The target is a GCN5-related N-acetyltransferase family protein from Sphingobium: MDELQNVRDNEGEGRYELEGEGGTAIATYDRRDGALVFTHTQVPKALEGQGIASRLIAGALADVREKGLKVVPLCGFVAGYLDRHPEDQDLLALDAPG

The starting binder is a nanobody (VHH) of 126 residues: QVQLQESGGGLVQAGGSLRLSCAASGGTSSLRVMAWFRQAPGKAREFAAGILIRYAFADYEDSVKGRFTISRDNAKNTMYLQMNSLKPEDTAVYYCAANTRLRIGALRDEDYYKYWGKGTQVTVSS

This is the structural model for those sequences.
């Protein structure tokens, strides 16, 4: 399946996008020193129930990993995804060593 | 067992600042999350701020955003809450809470937290 490959990084708007047949799901971020701070995820109502939010976040995290970036999950969708996918929690931005 | 001890509460005039501390002891290497909750007179205890241990993530209740800053000193196992621009509505007992299981989506949920301090009183006078 090419669904993860269809997730694109719209850097000009600071968001990842995944188009579906009833609109575009988006995950908005702010860039900070080697990390993306995910602040909001929006899924059009027509696309609900199709797992599109999970596919969007999966694709976004794959791109983050490819780019050598980390994640700060202020958005509930991203936070929930990471809770369900411990294998991706290595992407969480680390604080200073104590 | 993890033990939490709050300090830094007190009486302050509106517009003033306080810094709360929560020192964690006893098995602290397994802690993953710490948070501040507060309970105003006659109200339910509510989330104020939370922080992930070792990760650069903090979350705030809307009414305190921009005025409160949560931070942690990992070497001292101590969490702080810097409270600026205090209002009479911030008057409450502030509780330190923690858990050893990471659930990022549950940071605001009182029932998620396993360990609790005894609380410290913050009183903001007009």
């Amino acid at each position: 399946m090419d669904e993860l490959q269809n997730v694109r990084d719209n850097e000009g708007e600071g968001r990842y996008e995944l188009e579906g047949e009833g609109g575009t799901a988006i995950a908005t971020y702010d860039r900070r020193d080697g990390a993306l701070v995910f602040t909001h995820t929006q899924v059009p109502k027509a696309l609900e129930g199709q797992g599109i939010a999970s596919r969007l976040i999966a694709g976004a995290l794959a791109d983050v990993r490819e780019k050598g970036l980390k994640v700060v999950p202020l958005c509930g969708f991203v936070a929930g995804y990471l809770d369900r996918h411990p294998e991706d929690q290595d992407l969480l931005a680390l604080d200073a060593p104590g | 067992q993890v033990q939490l001890q709050e300090s830094g509460g007190g009486l302050v005039q509106a517009g003033g600042s306080l810094r709360l501390s929560c020192a964690a002891s006893g098995g602290t290497s397994s802690l993953r999350v710490m948070a501040w909750f507060r309970q105003a007179p006659g109200k339910a205890r509510e989330f104020a701020a939370g922080i992930l241990i070792r990760y650069a993530f903090a979350d705030y209740e809307d009414s305190v955003k921009g005025r409160f800053t949560i931070s942690r000193d990992n070497a001292k196992n101590t969490m702080y809450l810097q409270m600026n621009s205090l209002k009479p509505e911030d008057t409450a007992v502030y509780y330190c809470a923690a858990n050893t299981r990471l659930r990022i989506g549950a940071l605001r949920d009182e029932d998620y937290y396993k360990y609790w301090g005894k609380g410290t009183q913050v009183t903001v006078s007009s």

The site combines a helix, a short strand and a loop near the target's C-terminus. In the binder's CDR2, Arg54 and Ala56 form backbone-to-backbone hydrogen bonds with Asp95 and Ala93 of that loop. Binder Tyr55 rests against target Leu92 and Leu94, and Phe57 against target Pro73 and Leu74. In CDR3, Ile104 sits among target Pro73, Ala79, Leu82, Asp83 and Leu92, and the backbones of Ile104 and Gly105 hydrogen-bond to Asp83 on the helix.

Numbering runs sequentially along each chain and follows no antibody scheme. Every edit is made in the binder, and each candidate is compared with the current lead, the best design so far. All structures and binding effects here are computed, not measured.

The first candidate, Y55I/F57L/L102T/I104T, comes out far behind in the prediction. It removes both aromatic rings at the CDR2 interface and puts small, polar threonines in CDR3, one replacing the well-surrounded Ile104. No reliable binding pose emerges. Lost hydrophobic packing is a plausible cause, though no single edit can be blamed.

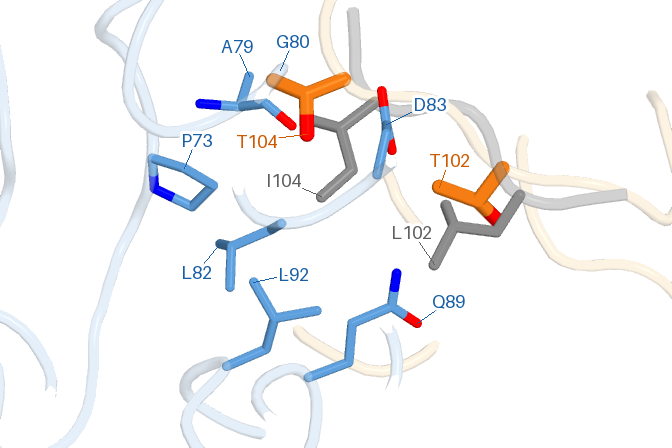
I104T and L102T, overlaid on the earlier pose near target Pro73, Ala79, Asp83 and Leu92, with old side chains gray, new ones orange and target residues blue. Dashes in these pictures mark polar contacts in a single prediction; the text counts only contacts that most of the models share.

With Y55F/F57Y/L102Q/I104L, predicted affinity falls sharply, and the binder cannot be placed with confidence. Three edits look mild: a hydroxyl removed, a hydroxyl added and a branch moved. Yet all three alter packing residues, while the peripheral Leu102 turns polar, so small mismatches may add up.

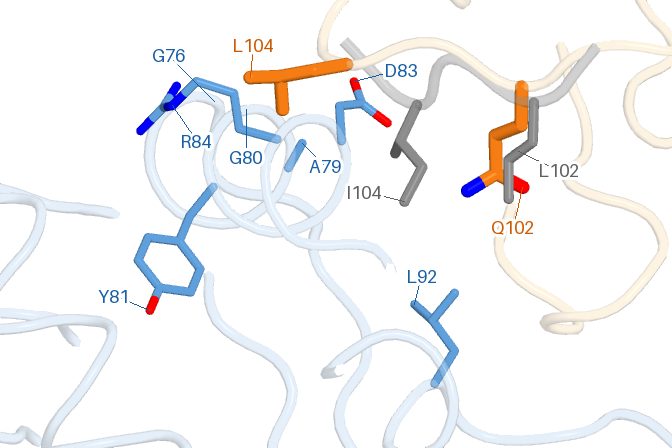
I104L and L102Q, overlaid on the earlier pose near target Ala79, Asp83 and Leu92.

F57T/R103Y/I104L also lands far behind the starting design. Binder Arg103 only grazes target Asp83, so the likelier costs are losing the ring against target Pro73 and Leu74 and reshaping residue 104. Without a dependable pose, that remains an inference.

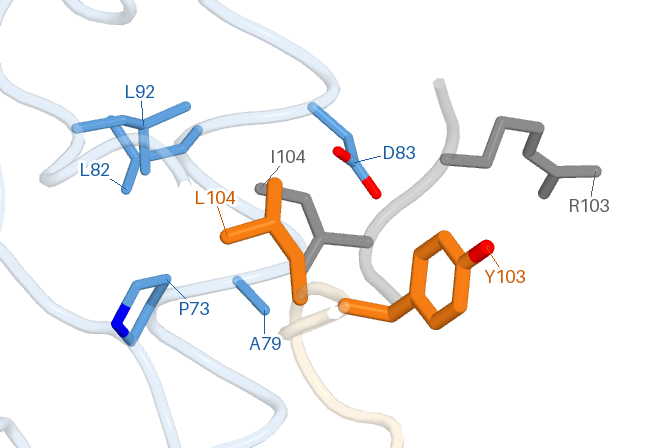
I104L and R103Y with target Pro73, Ala79, Leu82, Asp83 and Leu92.

The single CDR3 edit G105L comes out ahead in the prediction. Glycine offers only its backbone hydrogen bond to target Asp83. Leucine keeps that bond and lies against target Ala79 and Gly80, whose small size leaves room on the helix for a nonpolar side chain. Binder Leu102 also settles against target Gln89, while Ile104 loses its packing with target Pro73 and Leu92. The trade appears worthwhile, and this candidate becomes the current lead.

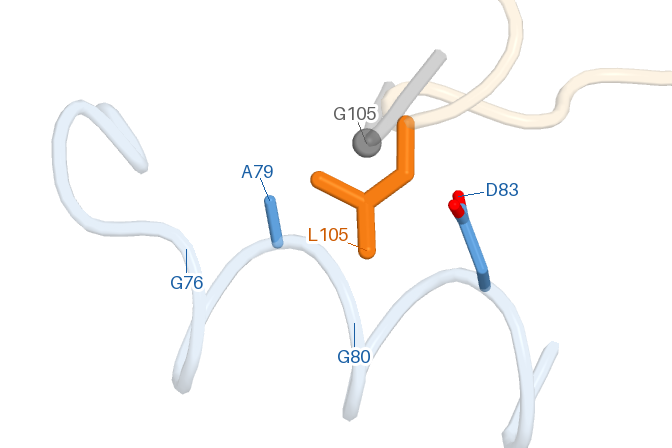
G105L beside target Gly76, Ala79, Gly80 and Asp83.

Adding F57I/L102I/R103V lowers predicted affinity. In CDR2, Ile57 meets target Leu92 instead of Pro73 and Leu74. In CDR3, Ile102 only brushes target Gln89, where leucine packs, and Val103 is as marginal as the arginine it replaces. Either loss of packing could account for the decline.

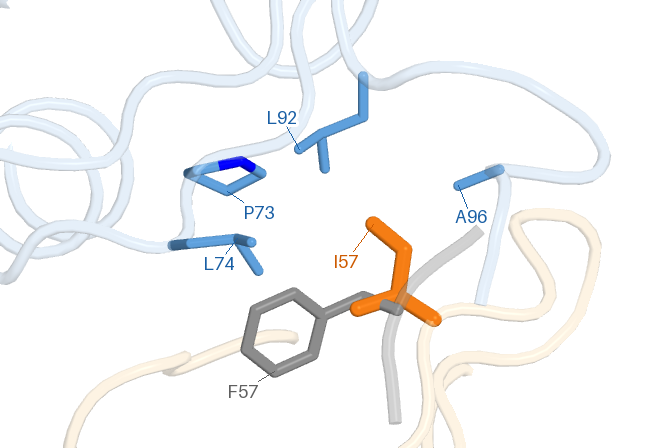
F57I with target Pro73, Leu74, Leu92 and Ala96.

For A56Y/R101E/Y112F, predicted affinity rises sharply, and all three edits join G105L in the current lead. In CDR2, Tyr56 keeps the backbone bond to target Ala93 and packs against that residue, whereas alanine leans on target Asp95. Binder Leu102 loosens from target Gln89. Neither CDR3 position, 101 or 112, touches the target steadily before or after, so the contacts do not readily explain so large a gain.

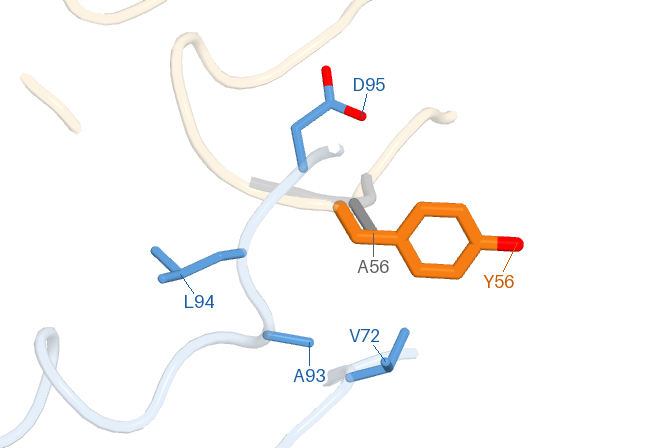
A56Y beside target Val72, Ala93, Leu94 and Asp95.

L52V/Y55R/L102N falls far behind the new lead and yields no trustworthy pose. Binder Leu52 and Leu102 make only glancing contacts, but Tyr55 covers target Leu92 and Leu94. A charged arginine probably suits those leucines poorly, although its effect is not isolated here.

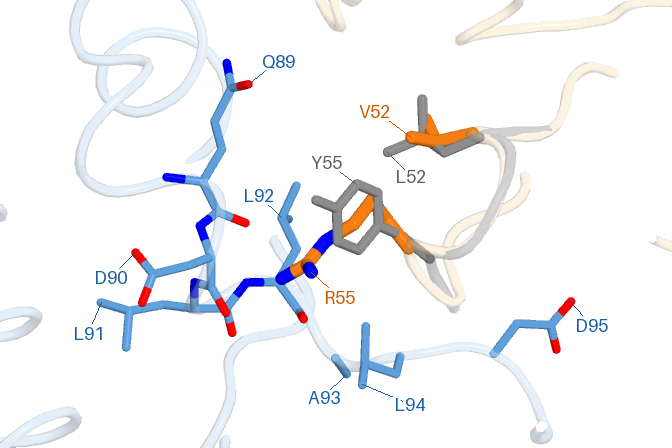
Y55R and L52V, overlaid on the earlier pose along target Gln89 to Asp95.

Y56W/F57P/I104Y/L105F brings a steep fall in predicted affinity, with the pose left uncertain. Aromatic rings at 104 and 105 may be too bulky for their places against the target helix. Proline at 57 removes the ring that meets target Pro73 and Leu74, and it restricts the backbone right beside the hydrogen bond to target Ala93.

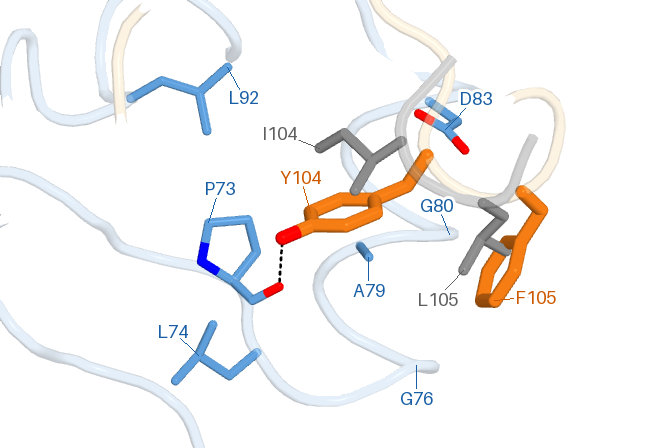
I104Y and L105F with target Pro73, Ala79, Gly80, Asp83 and Leu92.

R54N, in CDR2, leaves the prediction essentially unchanged. Asparagine makes the same backbone-to-backbone bond with target Asp95 as arginine does. A main-chain bond can survive a change of side chain, and arginine's charge seems to add little despite the nearby aspartate. The current lead stays.

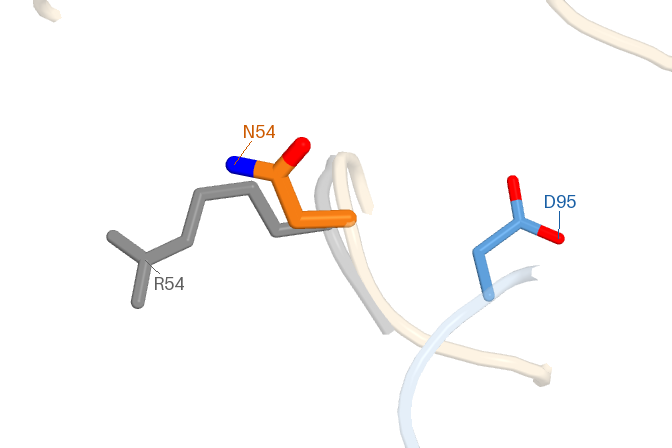
R54N next to target Asp95.

With L105E, the candidate comes out far behind, and no convincing complex is predicted. Leucine's nonpolar contact with target Ala79 and Gly80 is given up for a carboxylate that would sit close to target Asp83. Charge repulsion and the cost of shielding a charge from water are both reasonable explanations.

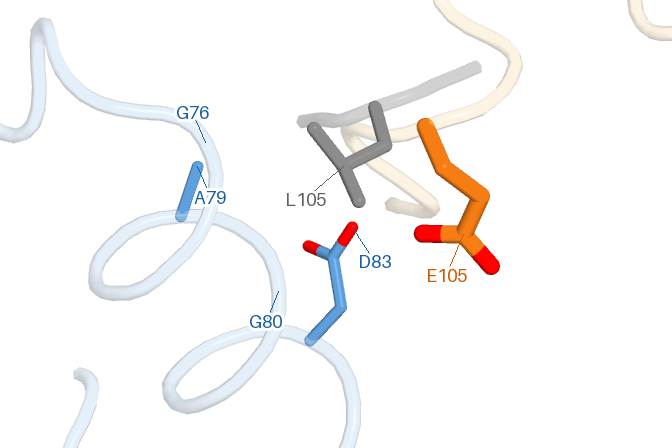
L105E, overlaid on the earlier pose near target Gly76, Ala79, Gly80 and Asp83.

The CDR1 edit R32K finishes about level with the current lead and is not adopted. Neither side chain has a lasting contact with the target, and the positive charge is preserved, so little changes at the interface.

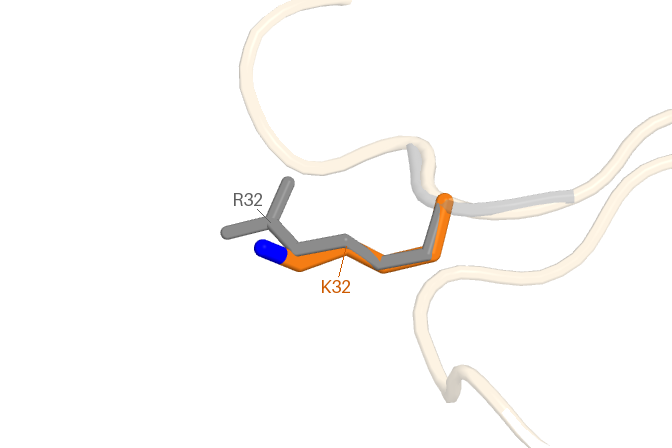
R32K, with no target residue close enough to be drawn.

Predicted affinity holds steady with R54Y, and the current lead again stays. The backbone bond to target Asp95 persists. Charged, small polar and aromatic residues perform alike at this position, which suggests that its side chain matters little.

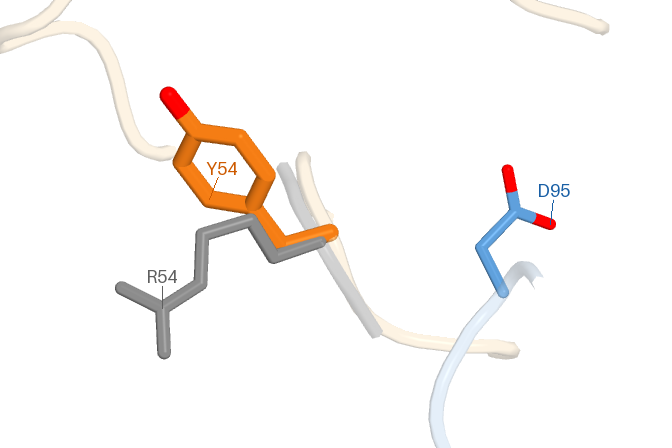
R54Y next to target Asp95.

L52K/R54L/Y55D, all in CDR2, drops far behind in the prediction and has no reliable pose. Since position 54 tolerates varied side chains, suspicion falls on the two new charges. Asp55 in particular would put a short, acidic group where a ring covers target Leu92 and Leu94.

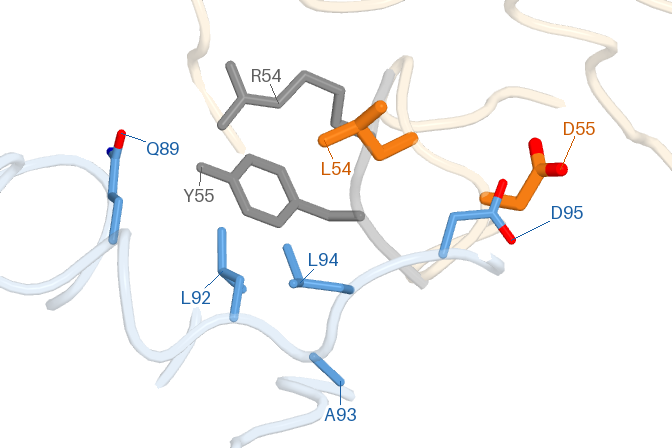
Y55D and R54L, overlaid on the earlier pose near target Leu92, Leu94 and Asp95.

Under Y56S/F57I/L102Q/L105G, predicted affinity falls a long way. Ser56 touches and hydrogen-bonds to target Asp95, but both CDR2 backbone bonds, to target Ala93 and Asp95, disappear. Ile57 again trades target Pro73 and Leu74 for Leu92, while Gln102 stays peripheral. Gly105 keeps its bond to target Asp83 but uncovers Ala79 and Gly80, and binder Ile104 parts from target Leu82. A new contact between binder Asp59 and target Leu74 apparently cannot offset losses in both loops.

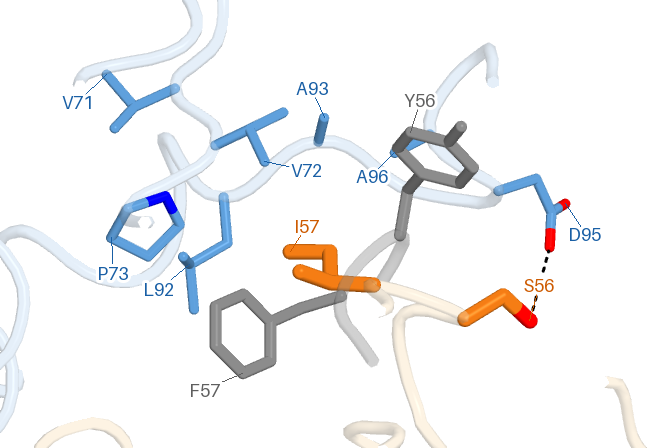
F57I and Y56S with target Pro73, Leu92, Ala93 and Asp95.

The reversion Y56A comes out about even, so the current lead keeps its tyrosine. Alanine preserves both the backbone bond and the packing with target Ala93. Reverting one edit tests where credit belongs: the ring appears dispensable here, which points to R101E/Y112F as the source of the earlier gain. That pair might act through CDR3 shape or overall charge, but the contacts reveal no mechanism.

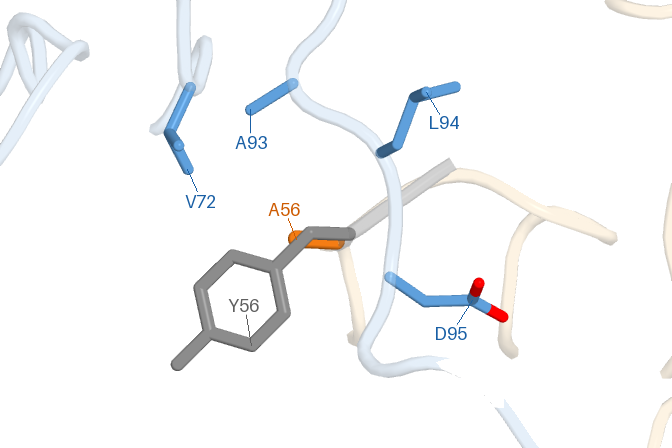
Y56A beside target Val72, Ala93, Leu94 and Asp95.

R54Y/Y56S/F57I/L102K trails the current lead by a wide margin, without a dependable pose. R54Y is neutral alone, whereas Y56S/F57I repeats part of a candidate that loses its backbone pairing with the target loop. A similar disruption may occur here, and the new charge at 102 could contribute.

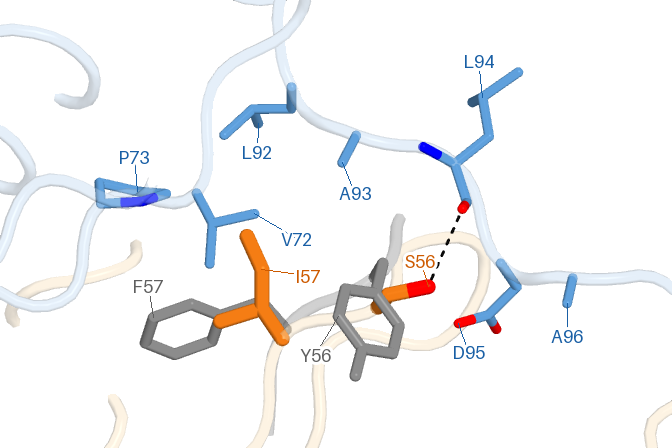
Y56S and F57I with target Val72, Pro73, Leu92, Ala93 and Asp95.

With R54F/Y55F/L102R/L105D, predicted affinity falls steeply and the binder's placement is uncertain. Asp105 would bring a negative charge near target Asp83, echoing L105E, which causes a large fall by itself. This candidate therefore says little about whether binder Tyr55 needs its hydroxyl.

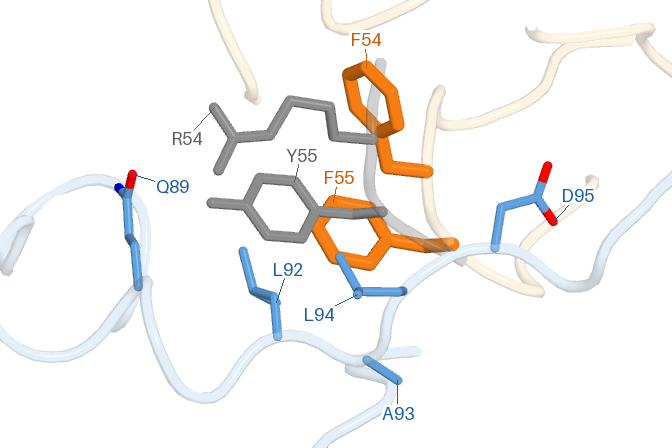
Y55F and R54F with target Gln89, Leu92, Leu94 and Asp95.

R32K/I53T/R54N/A58T comes out ahead in the prediction and becomes the current lead. Position 32 in CDR1 and positions 53 and 58 in CDR2 have no persistent target contact before or after. Asn54 now gives up the backbone bond to target Asp95 and only skims Leu94, while the unedited binder Tyr56 gains packing against target Asp95, Ala96 and Pro97. Binder Phe57 loses its packing with target Leu74, as does Ile104 with target Asp83. Because R32K and R54N are each neutral alone, the threonines or the combination may be resettling CDR2 against the target loop.

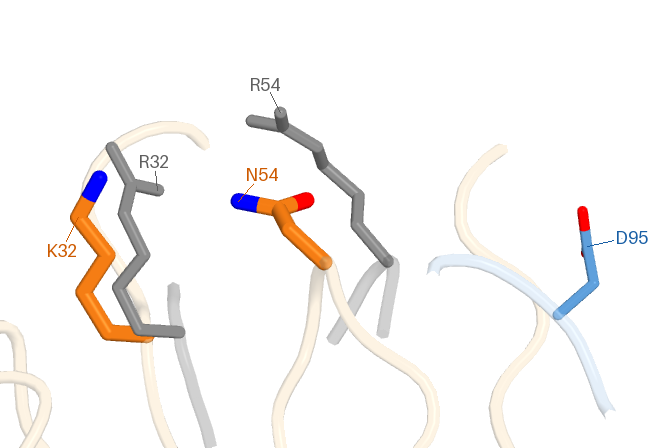
R54N and R32K, with target Asp95.

This candidate is the best overall, far ahead of the starting design in predicted affinity and with a confidently modelled interface. It carries R32K/I53T/R54N/A56Y/A58T/R101E/G105L/Y112F.

Its sequence is: QVQLQESGGGLVQAGGSLRLSCAASGGTSSLKVMAWFRQAPGKAREFAAGILTNYYFTDYEDSVKGRFTISRDNAKNTMYLQMNSLKPEDTAVYYCAANTELRILALRDEDFYKYWGKGTQVTVSS

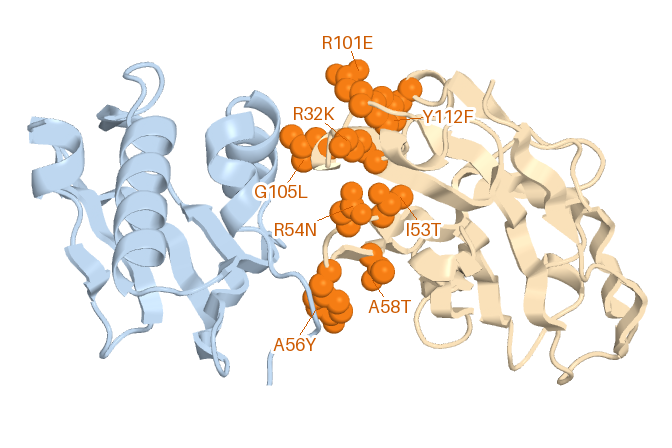
The whole final complex, with the target pale blue, the binder pale orange and side chains that differ from the start as orange spheres.

For this target, the predictions favor hydrophobic packing supported by backbone hydrogen bonds. Against the helix, they favor aliphatic side chains in CDR3: Ile104 on target Ala79 and Leu92, and Leu105 on target Ala79 and Gly80, with both backbones bonded to target Asp83. The evidence is cleanest at 105, where single edits place leucine ahead of glycine and far ahead of glutamate.

Against the strand and loop, they favor aromatic residues in CDR2: Tyr55 on target Leu92 and Leu94, and Phe57 on target Pro73. Binder position 56 supplies a backbone bond to target Ala93. Its tyrosine also reaches target Val72, Asp95, Ala96 and Pro97 in the final design, although alanine does about as well in the preceding lead. Positions 32 and 54 tolerate the single edits tried, and residues without direct contacts are worth varying, since they feature in two of the three gains.

The predictions argue against an acidic residue at 105, a charge at 55, loss of the ring at 57 and reshaping of Ile104. The last three cautions are less certain, because those positions change only alongside others. The same doubt applies to the peripheral Leu102, though every candidate that replaces it falls behind. Above all, the predictions favor leaving most of the packing residues intact at each step, as even conservative edits fare poorly when several arrive there together.